The target is an HTH hxlR-type domain-containing protein from Pseudomonadota.

Target sequence: MSTPSPEAVQFAKSAINEAMDILQRRWTLRLLWELKGATLTFRALQAQCGEVSPSVLNQRLAELREAGLVERGEGGYALTSMGVELTTAFSPLTAWAVRWKQSREA

Starting antibody Fv, with heavy chain (HC) and light chain (LC) each numbered sequentially: VH: EVQLVESGGGLVQPGGSLRLSCAASGFTSDYSFFHWVRQAPGKGLEWVASIRPGNGNTYYADSVKGRFTISADTSKNTAYLQMNSLRAEDTAVYYCARDIDLGFLTFNFALDYWGQGTLVTVSS VL: DIQMTQSPSSLSASVGDRVTITCRASQDIYNFLAWYQQKPGKAPKLLIYSAEYLQSGVPSRFSGSRSGTDFTLTISSLQPEDFATYYCQQDGLYKRGLTFGQGTKVEIK

In silico complex, binder last:
Amino acid sequence: MSTPSPEAVQFAKSAINEAMDILQRRWTLRLLWELKGATLTFRALQAQCGEVSPSVLNQRLAELREAGLVERGEGGYALTSMGVELTTAFSPLTAWAVRWKQSREA
Amino acid sequence: EVQLVESGGGLVQPGGSLRLSCAASGFTSDYSFFHWVRQAPGKGLEWVASIRPGNGNTYYADSVKGRFTISADTSKNTAYLQMNSLRAEDTAVYYCARDIDLGFLTFNFALDYWGQGTLVTVSS
Amino acid sequence: DIQMTQSPSSLSASVGDRVTITCRASQDIYNFLAWYQQKPGKAPKLLIYSAEYLQSGVPSRFSGSRSGTDFTLTISSLQPEDFATYYCQQDGLYKRGLTFGQGTKVEIK
Repeated sequence: MSTPSPEAVQFAKSAINEAMDILQRRWTLRLLWELKGATLTFRALQAQCGEVSPSVLNQRLAELREAGLVERGEGGYALTSMGVELTTAFSPLTAWAVRWKQSREA
Repeated sequence: EVQLVESGGGLVQPGGSLRLSCAASGFTSDYSFFHWVRQAPGKGLEWVASIRPGNGNTYYADSVKGRFTISADTSKNTAYLQMNSLRAEDTAVYYCARDIDLGFLTFNFALDYWGQGTLVTVSS
Repeated sequence: DIQMTQSPSSLSASVGDRVTITCRASQDIYNFLAWYQQKPGKAPKLLIYSAEYLQSGVPSRFSGSRSGTDFTLTISSLQPEDFATYYCQQDGLYKRGLTFGQGTKVEIK
């Protein structure tokens, strides 16, 4: 369709870079996985992640909260609606990875 | 390959107890969940309980809370369903199933392997 | 609690027909829905996960799609082995636990 403006392109680049910066940090994907379909206390998350230190866990949760992907309530931590939407973004990657592995083993 | 074999079904009186077993092969416990799903005669599928053997977390349908206990023994690759205070409405074929296990990037909880089921009949 | 309303409860069709089965969630479950096939006396078999992705070994005549809270399973050209009961399932998005639709029996006309 129409060519996006330079401003729209720059915004998209910044958005993608910020998302990848968050996602590539150690424990971030694990926390998203543990919180899907769950509300968990800090202690429960630490136990489920195993080897994570309390300071790293606190930092990752703070980063995810600042990004609007995780919220804290009375029962603990849970994904926001945007956080849940992010988890759907991995479905096509997972499906692709299965096809990719099958093609290498065929 | 994943294979699941249920056992322990049978005829029991109301108020009685049974323990079902689900023996698995090819199973990894870190991100896998065992599920029990039942089907009453002529009826649809009903989820009963789930366990993540890696951390022992358990989840129950409201219809069975307080009466059923799911457990797992990772050294035997086996999940169990202890059914107490059985009622006529618990009569069903009980299936053991496993969700897709592609690691922690798998946000899908779909049941890719099923056992053949074991019949539980609760009757006077 | 999330309710999954599946329709129709049964249908009759001929080999070669295009068959469509619908499942509606009572609230947004994104793409966290699976479809299963079950033949009499057998365990269910996973067909589709995450609303649209075919499980390994499932024929390409099966497809899944999503529009909001409405999910559709389509069989583009019904084969004799496709006469079975089909179930949708949400995967515990809001709390750990699974919910199945009531099922759709596909019968030979």

All structures and binding effects here are plausible, but they were computed, not measured.

The first variant, LC Y53S with LC D91N, scored far below the starting sequence. LC Y53 in CDR-L2 had rested against target S91, P92 and A95, while LC D91 in CDR-L3 had formed a salt bridge with target K36. No reliable pose emerged. Losing a broad ring and a complementary charge could each have been costly.

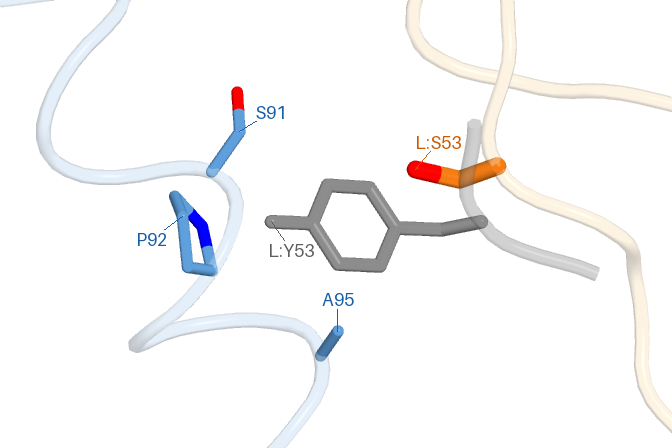
LC Y53S beside target S91, P92 and A95, with the old side chain gray, the new one orange and the target's residues blue. Here and below, any dashes link polar atoms that lie close in one sampled model; the text goes by what most predictions agree on, which may be fewer bonds.

HC D99G with LC F32E was predicted to diminish binding sharply, and this complex could not be modelled with confidence either. LC F32 in CDR-L1 had lain against target K36, T87 and T88, a surface that glutamate would cover less well. HC D99 had no consistent target contact, but glycine there might have loosened CDR-H3.

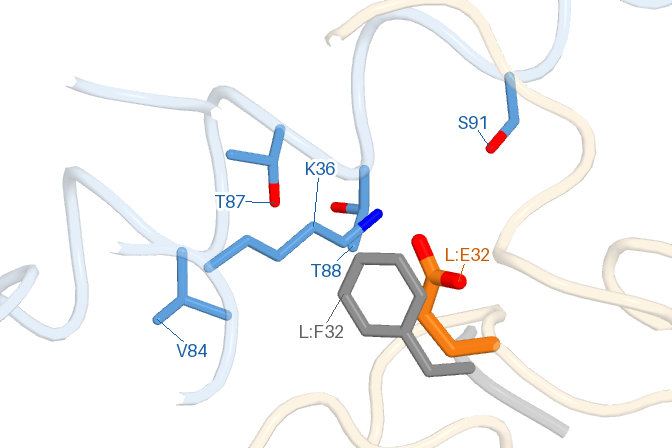
LC F32E with target K36, V84, T87, T88 and S91.

With HC Y31R and LC Y94R, predicted affinity hardly moved. HC Y31 in CDR-H1 had touched target R30 and W33, and arginine kept only W33. LC R94 sat against target G37, which the tyrosine had just grazed, but neighboring LC L93 lost its backbone hydrogen bond to G37. Gains and losses may have cancelled.

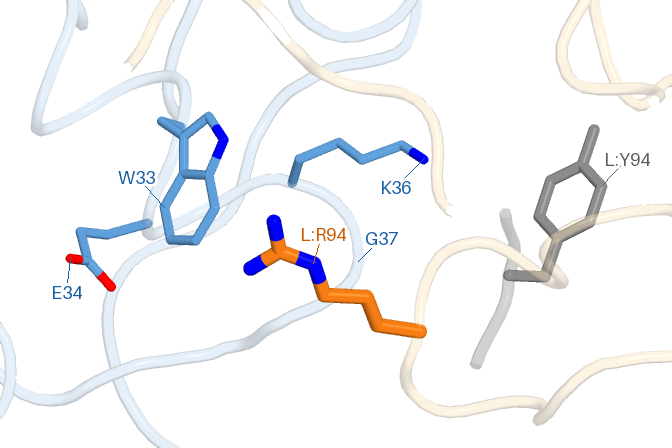
LC Y94R near target W33, E34, K36 and G37, with the old binder overlaid on the new pose.

LC F32Q alone scored level with the parent sequence, still the starting Fv. Glutamine stayed against target T88 and traded the ring's other packing for hydrogen bonds to target K36 and S91. Polar bonds could apparently compensate for an aromatic surface here.

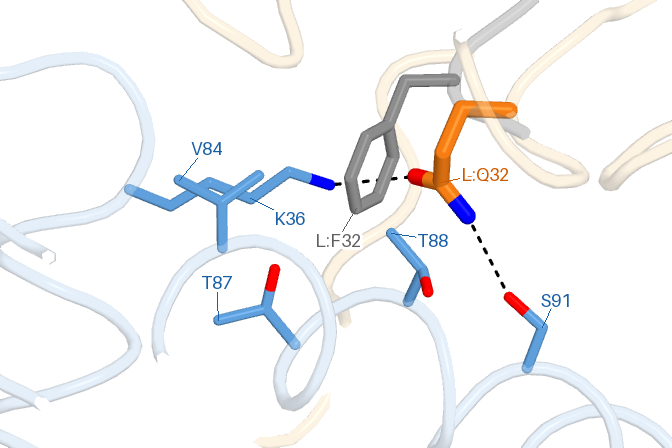
LC F32Q among target K36, V84, T87, T88 and S91.

Combining HC N55I and LC L93I also left predicted binding about the same. HC I55 in CDR-H2 leaned on target Q48, which asparagine had scarcely reached. LC I93 kept leucine's contact with target V84 but lost the K36 contact and the G37 backbone bond.

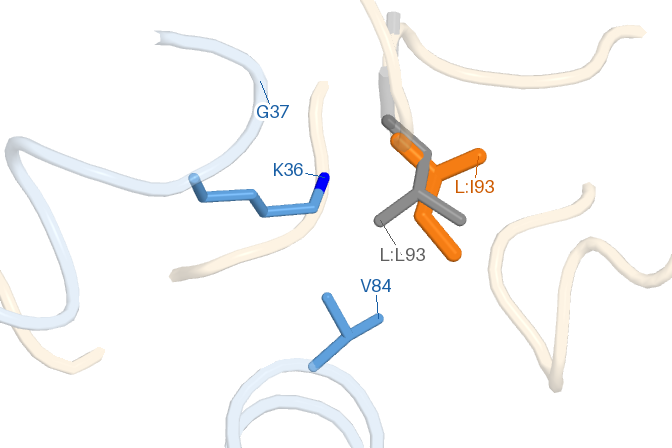
LC L93I next to target K36, G37 and V84.

HC Y31F together with LC F32Y was predicted to stabilize the complex, and this variant became the parent sequence. HC F31 covered target R30 and W33 as tyrosine had, so that hydroxyl looked dispensable. LC Y32 kept a ring against target T88 and added a hydrogen bond to T87, a sensible match for threonines, which offer both methyl and hydroxyl groups. HC N55 also bonded to target Q48, although LC D91 lost its salt bridge. Neither replacement could be credited separately.

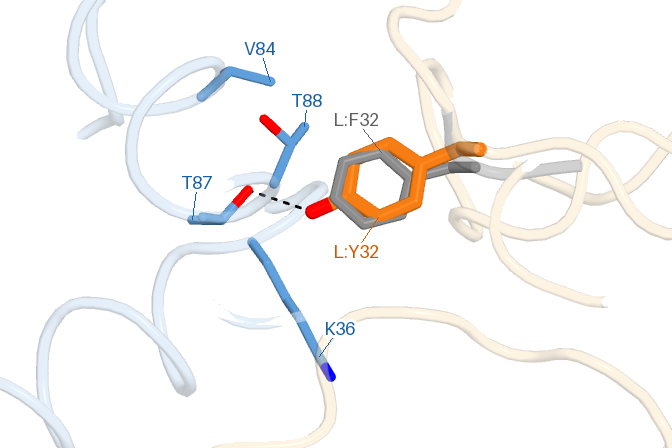
LC F32Y facing target K36, V84, T87 and T88.

Predicted affinity decreased with HC F31Y and LC Y32E. The HC reversion kept the same contacts. LC E32 gained a salt bridge with target K36 but gave up the T87 hydrogen bond, perhaps a poor trade because charged groups are costly to strip of water. This variant amounted to the starting Fv plus LC F32E and still had a pose, which implicated HC D99G in the earlier loss of one.

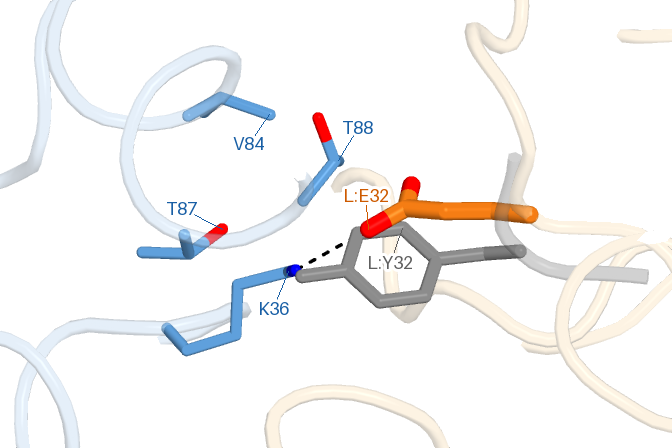
LC Y32E with target K36, V84, T87 and T88.

The pair HC R52M and LC Y53V scored far below the parent sequence, with no dependable pose. HC R52 in CDR-H2 had lain against target W33 and paired with E34, despite the like charge of R30 nearby. Methionine could not form that salt bridge, and valine was probably too short to replace the LC Y53 ring over target S91, P92 and A95.

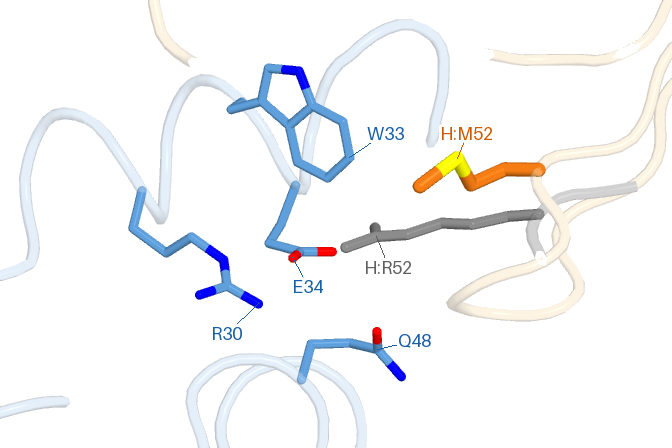
HC R52M near target R30, W33, E34 and Q48.

HC T106S plus LC L93V was predicted to boost binding, and both replacements were carried forward. HC S106 in CDR-H3 kept threonine's backbone hydrogen bond to target W33. LC L93 had only brushed target G37 in the parent sequence, whereas valine bonded to it backbone to backbone. LC D91 regained its K36 salt bridge and added a backbone bond, while HC N55 let go of target Q48. The smaller side chains may have let CDR-L3 settle against the target's K36–G37 loop.

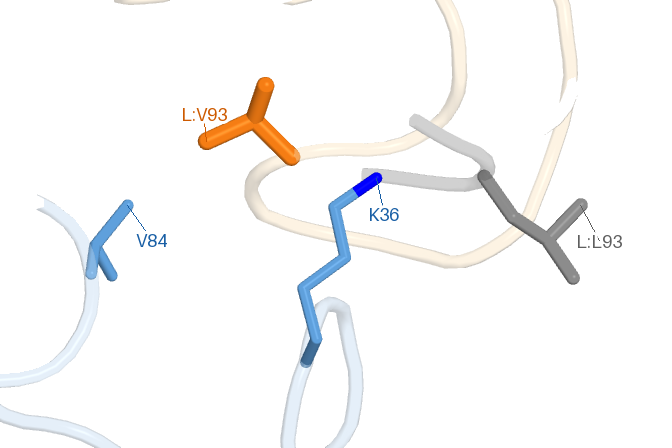
LC L93V beside target K36 and V84, with the old binder overlaid on the new pose.

On that background, HC F109R increased predicted affinity and joined the parent sequence. The contacts did not explain why. This CDR-H3 phenylalanine had only skimmed target W33 and K36, and arginine only skimmed W33, while HC L102 lost its packing against target T94 and V98.

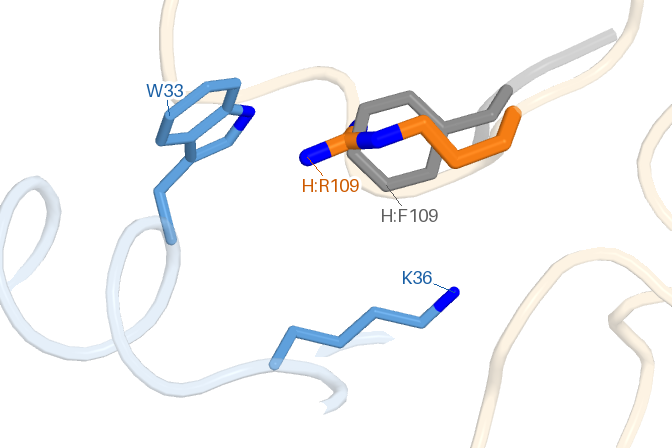
HC F109R near target W33 and K36.

HC R52E with LC Y30F was predicted to destabilize the complex severely. LC F30 in CDR-L1 retained tyrosine's contacts with target V84, E85 and T88. HC E52 still touched target W33, but it put a negative charge beside E34, where arginine had made a salt bridge. That reversal was the likelier cause, though it was not tested alone.

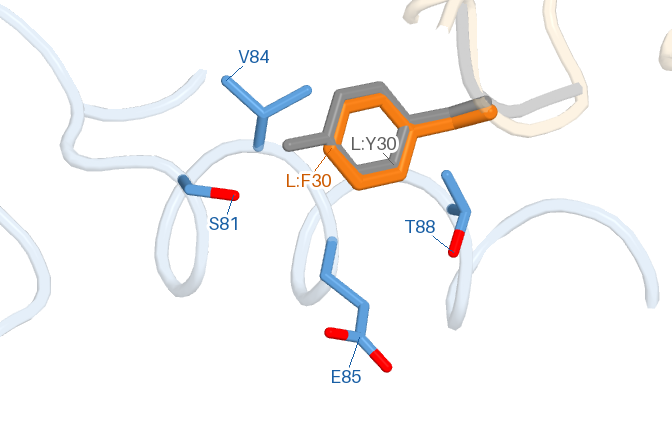
LC Y30F against target S81, V84, E85 and T88.

A large decrease in predicted affinity followed LC D91Y and LC K95E. LC Y91 preserved the backbone bond to target K36 but not the salt bridge, and LC E95 made only glancing contact with target G37, A38 and T39. HC F104 also came away from target W33. An earlier parent sequence had managed without the salt bridge, so tyrosine's bulk or the charge reversal at LC 95 may have contributed too.

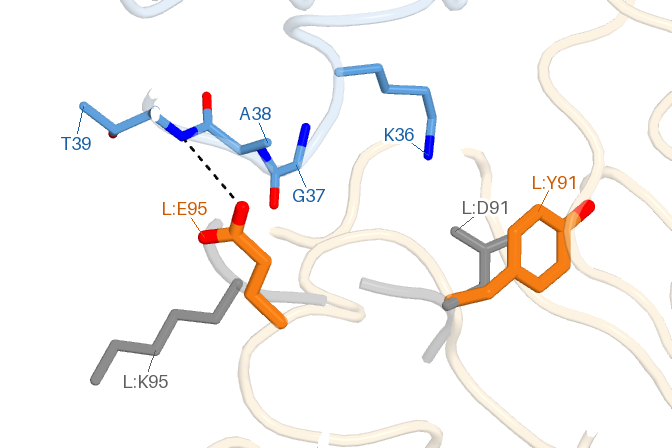
LC K95E and LC D91Y by target K36, G37, A38 and T39.

The variant carrying HC I100L and HC D112A scored above the parent sequence and took its place. Neither CDR-H3 position touched the target consistently before or after, and HC F104 lost its contact with target L29. An effect on loop shape was possible, but the contacts offered no explanation.

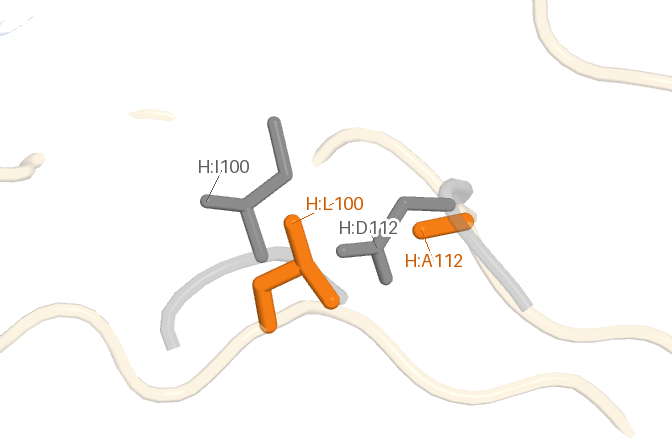
HC I100L and HC D112A, with no target residue close enough to draw.

HC F33I with HC F107Q was predicted to diminish binding greatly. HC 33 in CDR-H1 made no stable target contact with either side chain. HC F107 in CDR-H3 had nestled among target L32, W33, K36, T87 and F90. Glutamine kept the backbone bond to K36 but lost L32 and F90, the hydrophobic residues that a polar amide would suit poorly.

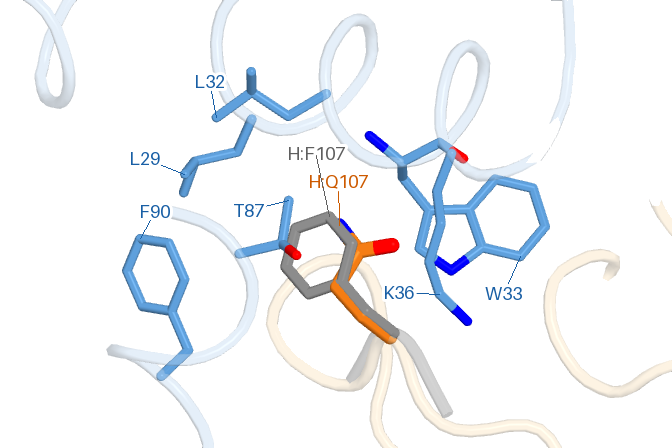
HC F107Q among target L29, L32, W33, K36, T87 and F90.

HC F107V by itself scored far below the parent sequence. Valine held on to target W33 and K36, including the backbone bond, but no longer reached L32, T87 or F90. Being hydrophobic was evidently not enough without the size to fill this pocket.

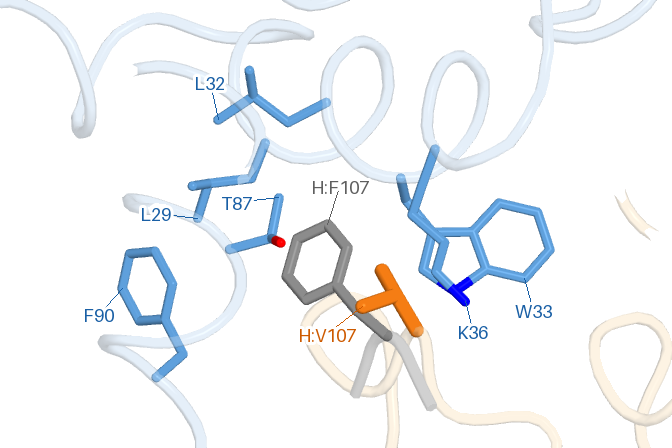
HC F107V among target L29, L32, W33, K36, T87 and F90.

Predicted affinity decreased steeply with HC F107L and LC Y30G, and no trustworthy pose was found. Leucine lacked the flat ring that had occupied the pocket. Glycine removed the LC Y30 side chain, which had covered target V84, E85 and T88 and, in this parent sequence, bonded to the S81 backbone. Either loss could have mattered.

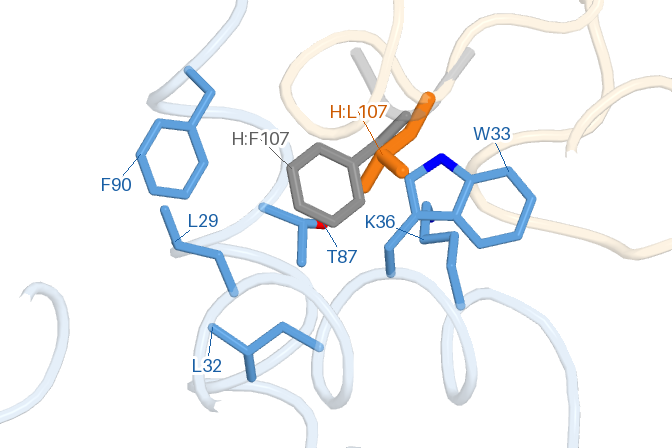
HC F107L with target L29, L32, W33, K36, T87 and F90.

The best design carried HC Y31F, I100L, T106S, F109R and D112A, with LC F32Y and L93V. It scored far above the starting Fv, and its interface was modelled with confidence.

Final sequence: VH: EVQLVESGGGLVQPGGSLRLSCAASGFTSDFSFFHWVRQAPGKGLEWVASIRPGNGNTYYADSVKGRFTISADTSKNTAYLQMNSLRAEDTAVYYCARDLDLGFLSFNRALAYWGQGTLVTVSS VL: DIQMTQSPSSLSASVGDRVTITCRASQDIYNYLAWYQQKPGKAPKLLIYSAEYLQSGVPSRFSGSRSGTDFTLTISSLQPEDFATYYCQQDGVYKRGLTFGQGTKVEIK

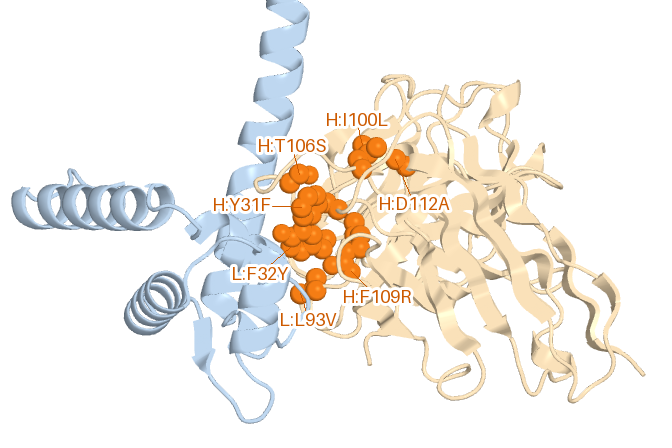
The whole final complex, with the target pale blue, the binder pale orange and side chains that differ from the start as orange spheres.

Overall, the predictions favored phenylalanine at HC 107, filling the pocket of target L32, W33, K36, T87 and F90. This was the clearest requirement, as valine alone was heavily penalized. Around target W33, the best design placed aromatic rings at HC 31 and 104, and HC R52 supplied a positive partner for target E34.

On the light chain, the predictions favored rings at LC 30 and 53 over the helical surface from target V84 to A95, and at LC 32 a tyrosine able to bond to T87. At the target's K36–G37 loop they favored aspartate at LC 91 and backbone hydrogen bonds from CDR-L3, with a compact valine at LC 93.

The changes to avoid were smaller or polar side chains at HC 107, loss of the charge at HC 52 or LC 91, loss of the ring at LC 30 or 53, glutamate at LC 32 and glycine at HC 99. Apart from HC F107V, those warnings rested on paired replacements. CDR-H3 positions with little or no target contact were also worth varying, since some predicted gains came from there.